# Nanobody design review: Immunity protein 35 from Neptunitalea chrysea

Target sequence: MNHTEAEIIAIVKKLMADLDIEYLEDIPFEIQVEKDIKKSYTKRIDMETAWGVGVSVPFHKKYEDGTIGITIDDATGEIEGYLFFSAGRPIPCYARLNEEGTYRLIPIGN

Starting nanobody, numbered sequentially along its chain: DVQLQASGGGSVQAGGSLRLSCVASQNITDKNIMGWYRQVPGSQRERVALIYATKTKYAGSVEGRFTISRDNAKNSIYLQMNNLKPEDSAVYYCRAGLFNAYWGQGTQVTVSS

Predicted starting complex, target first:
């Protein structure tokens, strides 16, 4: 593993803060390691080892499952998947730091 | 390969009680965030309650009336629903996990005026 769980938690916390996304901070992130992940509409690239992170968000009637799903490539620490449902419309994304060192979402596609 | 079986739905009068059960096919209830969700036809599914370790969270509309609980020896979670109201009528689903979640089959709850 090229990253630790603590490093993955720090990446996700910074992502949430940069995007100004409220989440349930007293419910831990659900973290799992996955192998041999293939590119898909929710995963920007193939990854030999990836971190899957589930984030609990506040209870809202507008959100289907109250969860954000984040995929981080272990080799690079880059966010290669971000999935959130609002009003039944998924816009699968990845995330990158801009010139100010702040995460921004970029749609997966094309 | 993990299966969740929800049961305990039914019809009750307003003010009544029901207890929903969700049994997992494997020993997963102690290691996962577990939850109950509900869906009214034509609406999006909403999270009603979650449990992780000793922590519980509830939607504001059910707090004080519903209680989520867990029996890890039986691979089960429960939803005790008291003082039921017509707006609680829905199909109720259990869920294990967040990122790669497992979902149960729904169980219908109908509350009459």
């Amino acid at each position: 593993m090229n990253h630790t769980e603590a490093e993955i938690i720090a990446i996700v916390k910074k992502l949430m803060a940069d995007l100004d996304i409220e989440y349930l901070e007293d419910i831990p992130f659900e973290i799992q390691v996955e192998k041999d992940i293939k590119k898909s509409y929710t995963k920007r690239i193939d990854m030999e080892t990836a971190w899957g992170v589930g984030v609990s968000v506040p209870f809202h009637k507008k959100y289907e499952d109250g969860t954000i799903g984040i995929t981080i490539d272990d080799a690079t620490g880059e966010i290669e998947g971000y999935l959130f449902f609002s009003a039944g419309r998924p816009i699968p994304c990845y995330a990158r730091l801009n010139e100010e060192g702040t995460y921004r979402l970029i749609p997966i596609g094309n | 390969d993990v299966q969740l079986q929800a049961s305990g739905g039914g019809s009750v009068q307003a003010g009544g009680s029901l207890r929903l059960s969700c049994v997992a096919s494997q020993n997963i209830t102690d290691k996962n965030i577990m939850g109950w969700y509900r869906q009214v036809p034509g609406s999006q599914r909403e999270r009603v309650a979650l449990i992780y370790a000793t922590k519980t969270k509830y939607a504001g509309s059910v707090e004080g009336r519903f209680t989520i609980s867990r029996d890890n020896a039986k691979n089960s979670i429960y939803l005790q629903m008291n003082n039921l109201k017509p707006e609680d009528s829905a199909v109720y689903y259990c869920r294990a996990g967040l990122f790669n979640a497992y979902w149960g089959q729904g169980t219908q709850v109908t509350v009459s005026s």

However plausible they look, the structures and binding effects below are computed predictions, not measurements.

## The CDR contacts and the target's acidic residues

With Lys31→Pro/Lys57→Leu, the binder is predicted to hold the target far less firmly than the starting design does. Its Lys31, in CDR1, has no stable contact, whereas Lys57, in CDR2, forms a salt bridge with target Asp26 and rests against Ile27 and Phe59. The variant cannot be placed reliably, perhaps because of the lost charge or the constraint of proline.

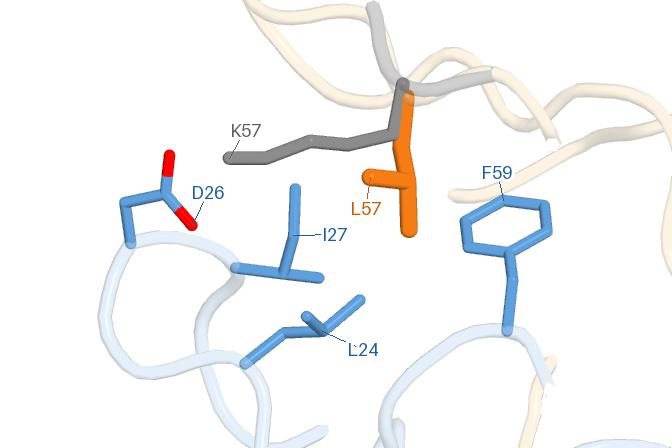
Lys57→Leu is overlaid on the earlier pose, with the old side chain gray, the new one orange, and target Leu24, Asp26, Ile27 and Phe59 blue. Here and below, any dashes link polar atoms that lie close in one sampled model; some don't hold up in repeat predictions, and the text doesn't count them.

Set against the running best, still the starting design, Tyr52→Val/Arg95→Ser shows far inferior modelled binding, with no dependable pose. Binder Tyr52 lies against target Pro28, while Arg95, in CDR3, makes a salt bridge to target Asp65 and hydrogen bonds to its backbone and to Thr67. Both replacements are probably too short to keep those contacts.

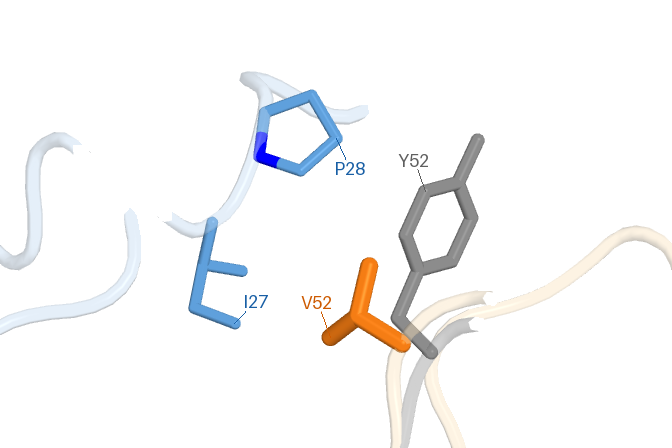
Tyr52→Val is overlaid on the earlier pose beside target Ile27 and Pro28.

For Phe99→Arg/Asn100→Gln, predicted binding is much lower. Binder Phe99 covers a patch of target strands formed by Gln32, Gly52, Val53, Gly69 and Ile70, and Asn100 hydrogen-bonds to target Glu34. Glycines leave a shallow surface that should suit a ring better than a flexible, charged chain, but this variant has no settled pose and its edits cannot be separated.

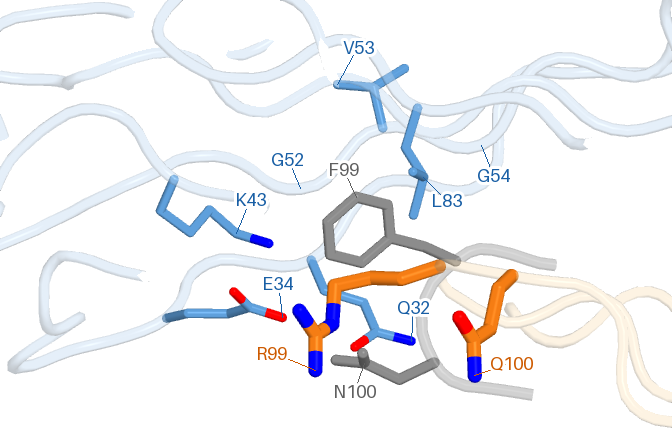
Phe99→Arg/Asn100→Gln is shown with target Gln32, Glu34, Gly52, Val53 and Gly54.

The Arg95→Lys/Phe99→Tyr change helps predicted binding and becomes the running best. Binder Lys95 keeps the salt bridge to target Asp65 and the bond to Thr67, though not the bond to the Asp65 backbone. Tyr99 covers most of the same patch and adds a hydrogen bond to target Thr71, a plausible source of the gain. Binder Arg47 also gains a bond to the backbone of target Pro58.

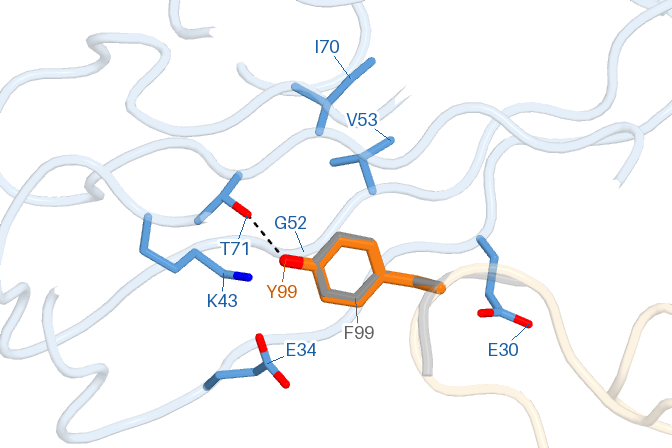
Phe99→Tyr is shown among target Glu30, Gly52, Val53, Ile70 and Thr71.

Variant Lys57→Glu/Asn100→Phe is computed to be strongly affinity-lowering, and its placement is uncertain. Binder Glu57 puts a negative charge where lysine pairs with target Asp26, inviting repulsion. Phe100 cannot make the hydrogen bonds that asparagine now offers target Gln32 and Glu34, so either edit could contribute.

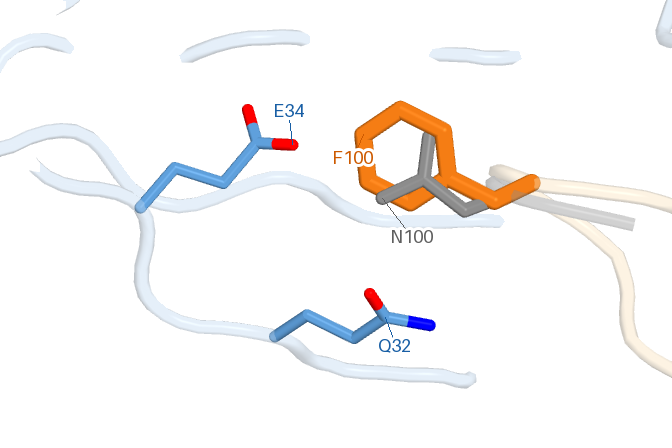
Asn100→Phe is shown beside target Gln32 and Glu34.

If Gly97→Lys is introduced, the predicted verdict is severe impairment. Binder Gly97 only grazes target Glu30, yet lysine leaves no credible complex despite its complementary charge. The CDR3 loop may need glycine's small size or backbone freedom here.

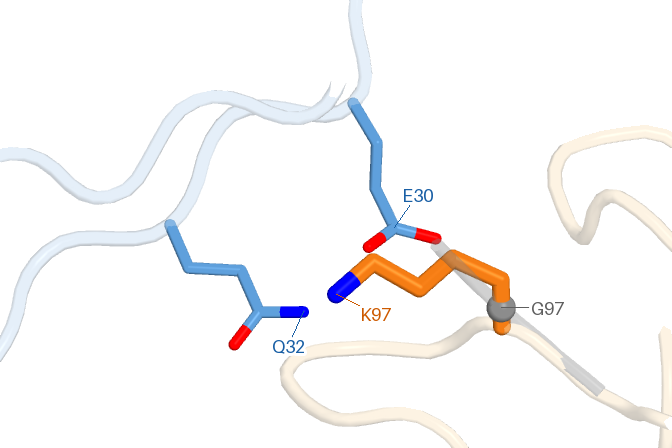
Gly97→Lys is overlaid on the earlier pose near target Glu30 and Gln32.

With Lys57→Tyr/Asn100→Tyr, the binder is expected to hold the target more firmly, and both edits join the running best. Binder Tyr57 gives up the salt bridge to lie against target Asp26 and Pro28, while Tyr100 trades hydrogen bonds for packing against target Glu34. The pose shifts: binder Ile33 leaves target Ile27 and bonds through its backbone to Glu30, and binder Tyr37 moves from target Asp65 to Phe59. The new fit apparently outweighs the lost polar contacts, though neither tyrosine can be credited alone.

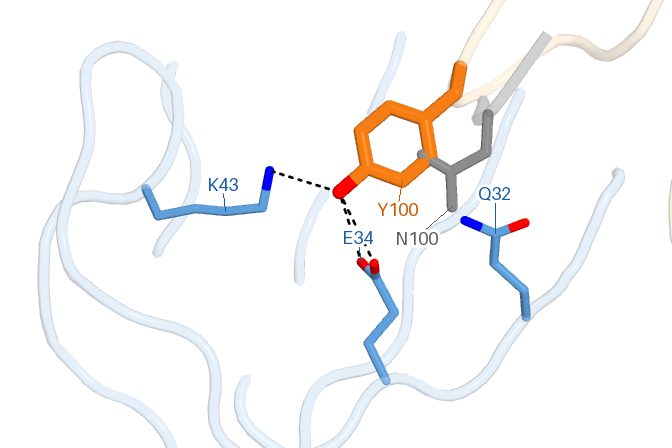
Asn100→Tyr is shown with target Gln32, Glu34 and Lys43.

Compared with the running best, Tyr52→Arg/Lys95→Arg has far inferior predicted binding and no trustworthy pose. Before the edits, binder Tyr52 both contacts target Pro28 and bonds to the Phe29 backbone, and binder Lys95 engages target Asp65 and Thr67. Position 95 keeps its charge, so losing the ring against proline seems the likelier cause.

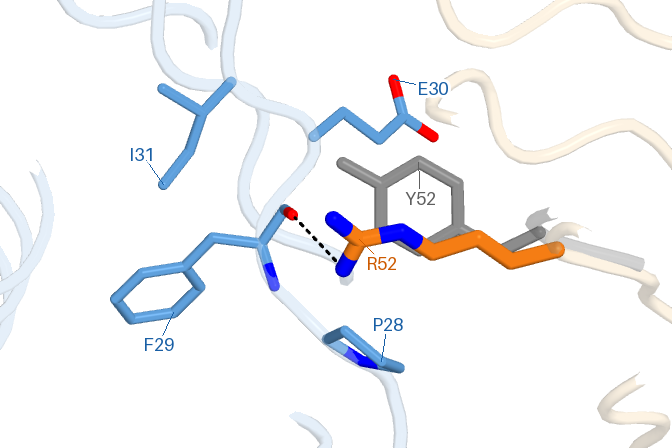
Tyr52→Arg is shown beside target Pro28, Phe29, Glu30 and Ile31.

## The glycine-rich strand patch and its rim

For Tyr99→Trp, computed binding is much lower. The binder keeps its backbone bond to target Glu30, but the larger ring lies against target Thr67, Ile68, Gly69 and Leu83, leaving most of the old patch and the Thr71 hydrogen bond. The indole appears to be a poor fit for tyrosine's site.

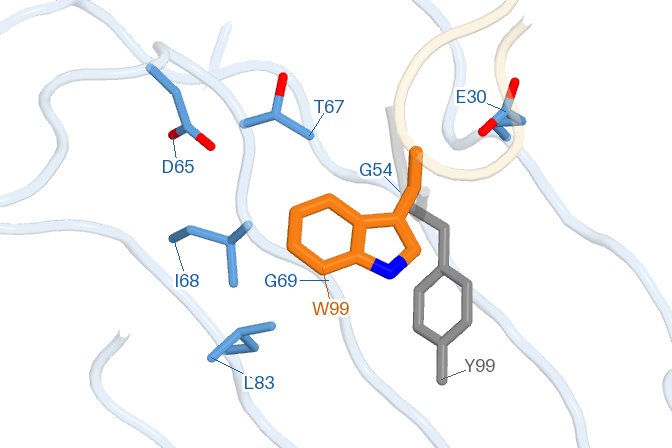
Tyr99→Trp is shown with target Glu30, Thr67, Ile68, Gly69 and Leu83.

The Tyr99→Phe change badly hurts predicted binding. The ring still covers target Gly52, Val53 and Gly69, but loses Gln32, Ile70 and the bond to Thr71. Binder Tyr37 and Gln44 also let go of target Phe59. Since only a hydroxyl is removed, this variant isolates that group's value, which probably lies in anchoring the ring to Thr71.

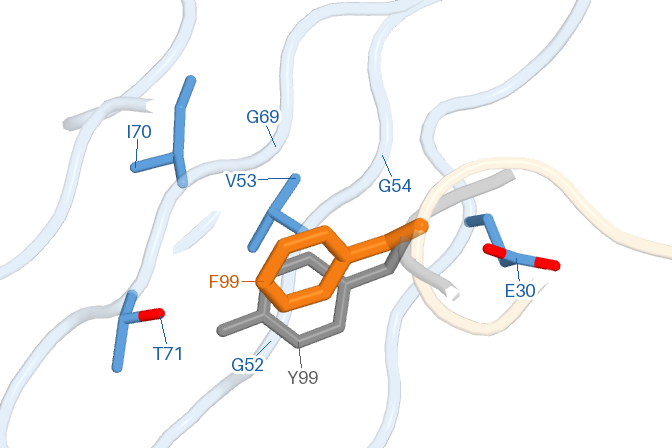
Tyr99→Phe is shown among target Gly52, Val53, Gly69, Ile70 and Thr71.

Variant Asn32→Ile is predicted to be sharply affinity-lowering. Binder Asn32, in CDR1, only brushes target Glu30 and Gln32, and isoleucine brushes Glu30 alone. Elsewhere, binder Ile33 stops packing against Glu30, and Tyr37 swings from target Phe59 back to Asp65. The local contacts do not explain so large a loss.

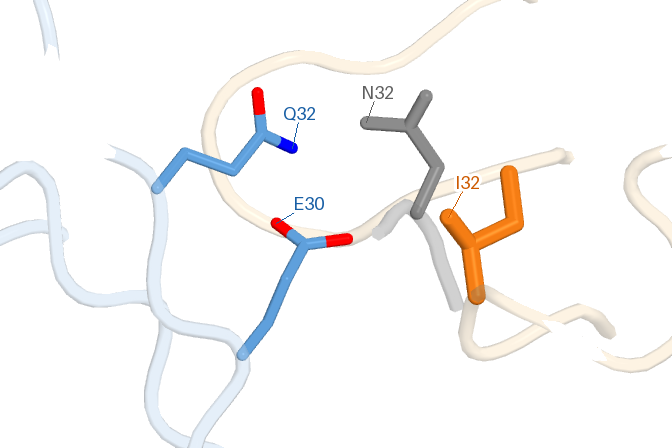
Asn32→Ile is shown near target Glu30 and Gln32.

If Leu50→Ala/Tyr99→Ser is introduced, a large impairment is expected, with no well-defined complex. Binder Leu50 makes a hydrophobic contact with target Ile27, and Tyr99 spans the strand patch. Shortening both probably removes buried surface at separate sites, and serine's hydroxyl is unlikely to reach target Thr71.

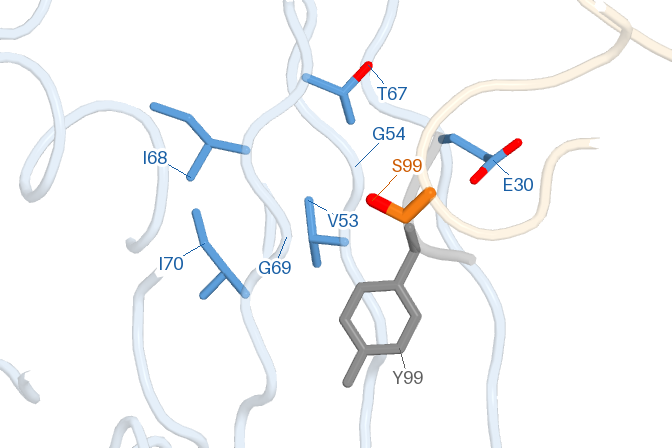
Tyr99→Ser is shown with target Glu30, Val53, Gly54, Gly69 and Ile70.

## CDR3 between target Glu30 and Asp65

With Lys95→Tyr/Gly97→Arg, the modelled binder holds the target far less firmly and finds no reliable position. Tyrosine cannot replace the salt bridge from binder Lys95 to target Asp65, and arginine adds bulk where glycine skims target Glu30. Moving the positive charge along the loop does not appear to compensate.

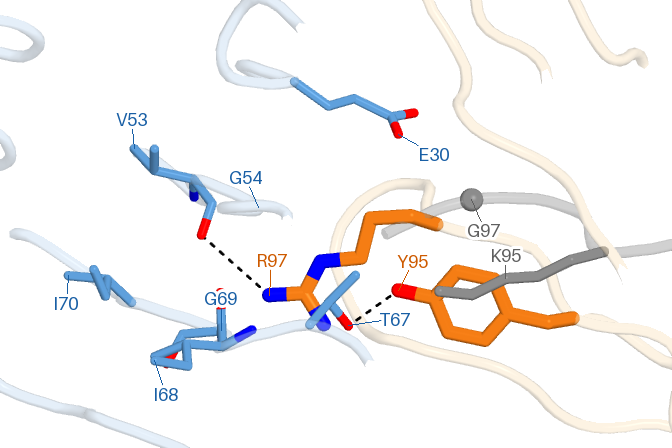
Lys95→Tyr/Gly97→Arg is shown with target Glu30, Val53, Gly54, Thr67 and Gly69.

Against the running best, Leu98→Lys/Tyr99→Asn is far inferior in predicted binding, and its pose is unresolved. Binder Leu98 lies against target Glu30 and Gly54 and, like Tyr99, bonds to Glu30 through its backbone. Lysine could in principle pair with that glutamate, but together the edits probably strip the strand patch of its nonpolar cover.

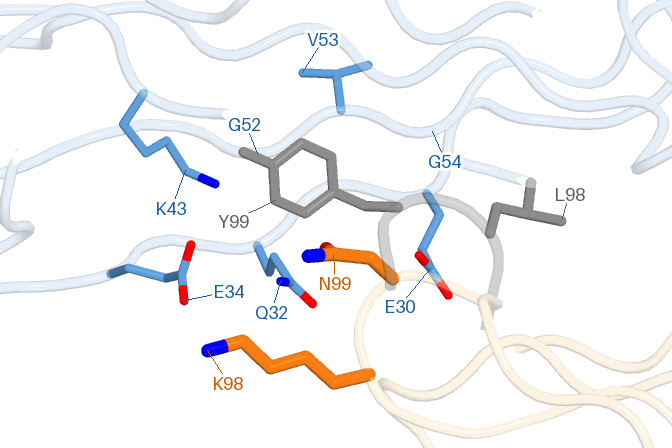
Leu98→Lys/Tyr99→Asn is overlaid on the earlier pose with target Glu30, Gln32, Gly52, Val53 and Gly54.

For Gly97→Met, expected binding is much lower, and no convincing pose emerges. Methionine is uncharged, yet fares like lysine at this point of light contact with target Glu30. That suggests a problem of space or loop shape more than charge.

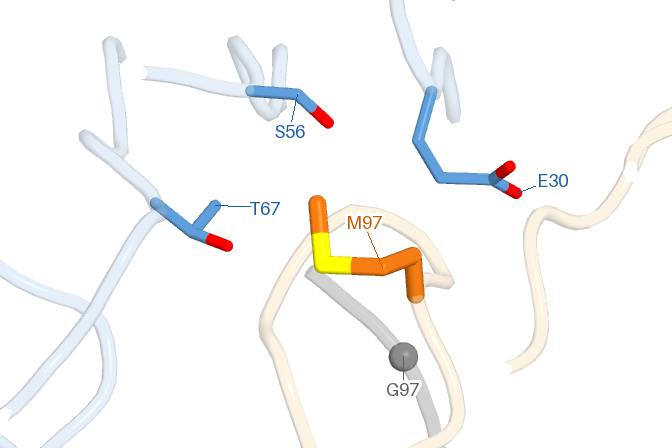
Gly97→Met is shown with target Glu30, Ser56 and Thr67.

The Lys95→Arg change helps predicted binding and is carried into the running best. Both side chains form a salt bridge with target Asp65 and bond to its backbone and to Thr67, so the contacts do not explain the gain; arginine's planar guanidinium may offer better geometry. The result also points to Tyr52→Arg as the damaging edit in their earlier pairing.

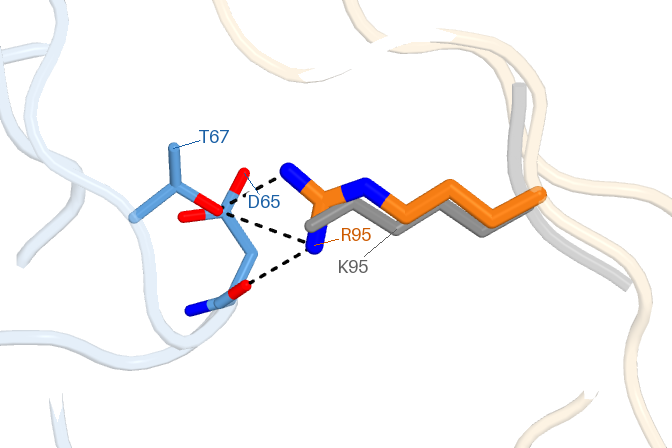
Lys95→Arg is shown beside target Asp65 and Thr67.

Variant Gly97→Pro is modelled as strongly affinity-lowering. Proline makes only glancing contact with target Glu30 and Gln32, but binder Arg95 loses its salt bridge to target Asp65, and binder Tyr57 leaves target Asp26 and Ile27. New contacts, including a bond from binder Asn32 to target Gln32, do not make up the difference. Proline's rigid ring may distort the loop.

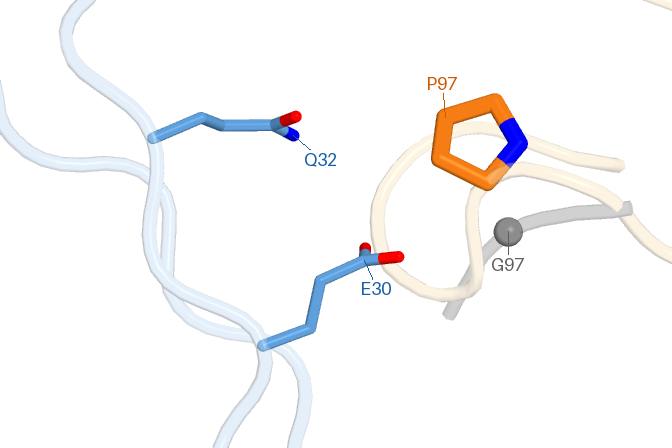
Gly97→Pro is shown near target Glu30 and Gln32.

If Tyr99→Asn is introduced alone, the computed verdict is major impairment. Where tyrosine covers the strand patch and bonds to target Glu30 and Thr71, asparagine keeps no lasting contact. The pose shifts, and binder Tyr37 and Arg45 lose target Phe59, suggesting that the ring helps orient the whole nanobody.

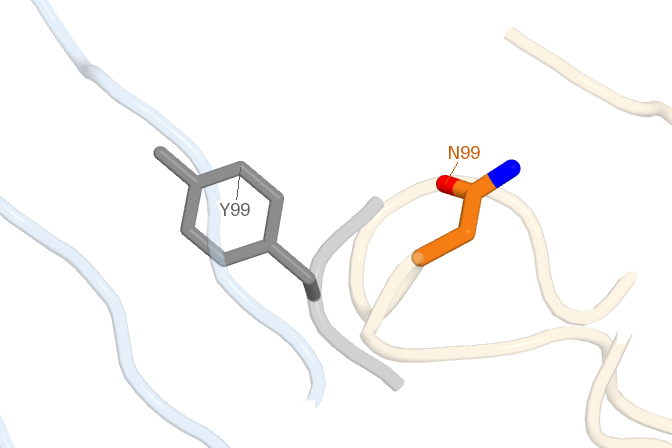
Tyr99→Asn is shown with the old binder overlaid on the new pose and no target residue near enough to draw.

## The interface as a whole

The overall best design carries Lys57→Tyr/Phe99→Tyr/Asn100→Tyr, with position 95 back at its original arginine. It is predicted to bind far better than the starting design, and its interface is modelled with confidence.

Final nanobody: DVQLQASGGGSVQAGGSLRLSCVASQNITDKNIMGWYRQVPGSQRERVALIYATKTYYAGSVEGRFTISRDNAKNSIYLQMNNLKPEDSAVYYCRAGLYYAYWGQGTQVTVSS

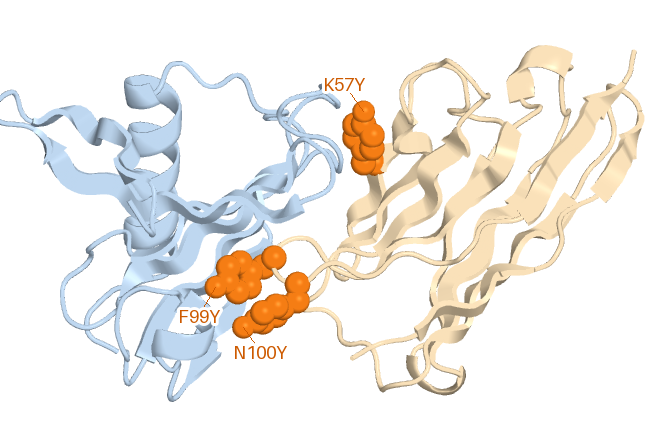
The final complex is shown with the target pale blue, the binder pale orange, and side chains that differ from the start as orange spheres.

The predictions favor a binder anchored by CDR3. Position 99 wants tyrosine, with its ring over the target's glycine-rich strands and its hydroxyl at target Thr71. Position 95 wants a positive charge for target Asp65 and Thr67, preferably arginine in the final setting. Between them, glycine is favored at 97, while Leu98 joins Tyr99 and Ile33 in offering backbone hydrogen bonds to target Glu30.

Around that core, the predictions favor tyrosines at binder positions 57 and 100, supported only as a pair, against target Asp26, Ile27 and Glu34. Binder Tyr52 and Leu50 cover target Pro28 and Ile27, and the unedited framework residues Tyr37, Arg45 and Arg47 meet target Phe59. The edits to avoid, on these predictions, are replacing binder Gly97, enlarging or shrinking Tyr99 or removing its hydroxyl, placing isoleucine at 32 and, probably, giving up the ring at 52.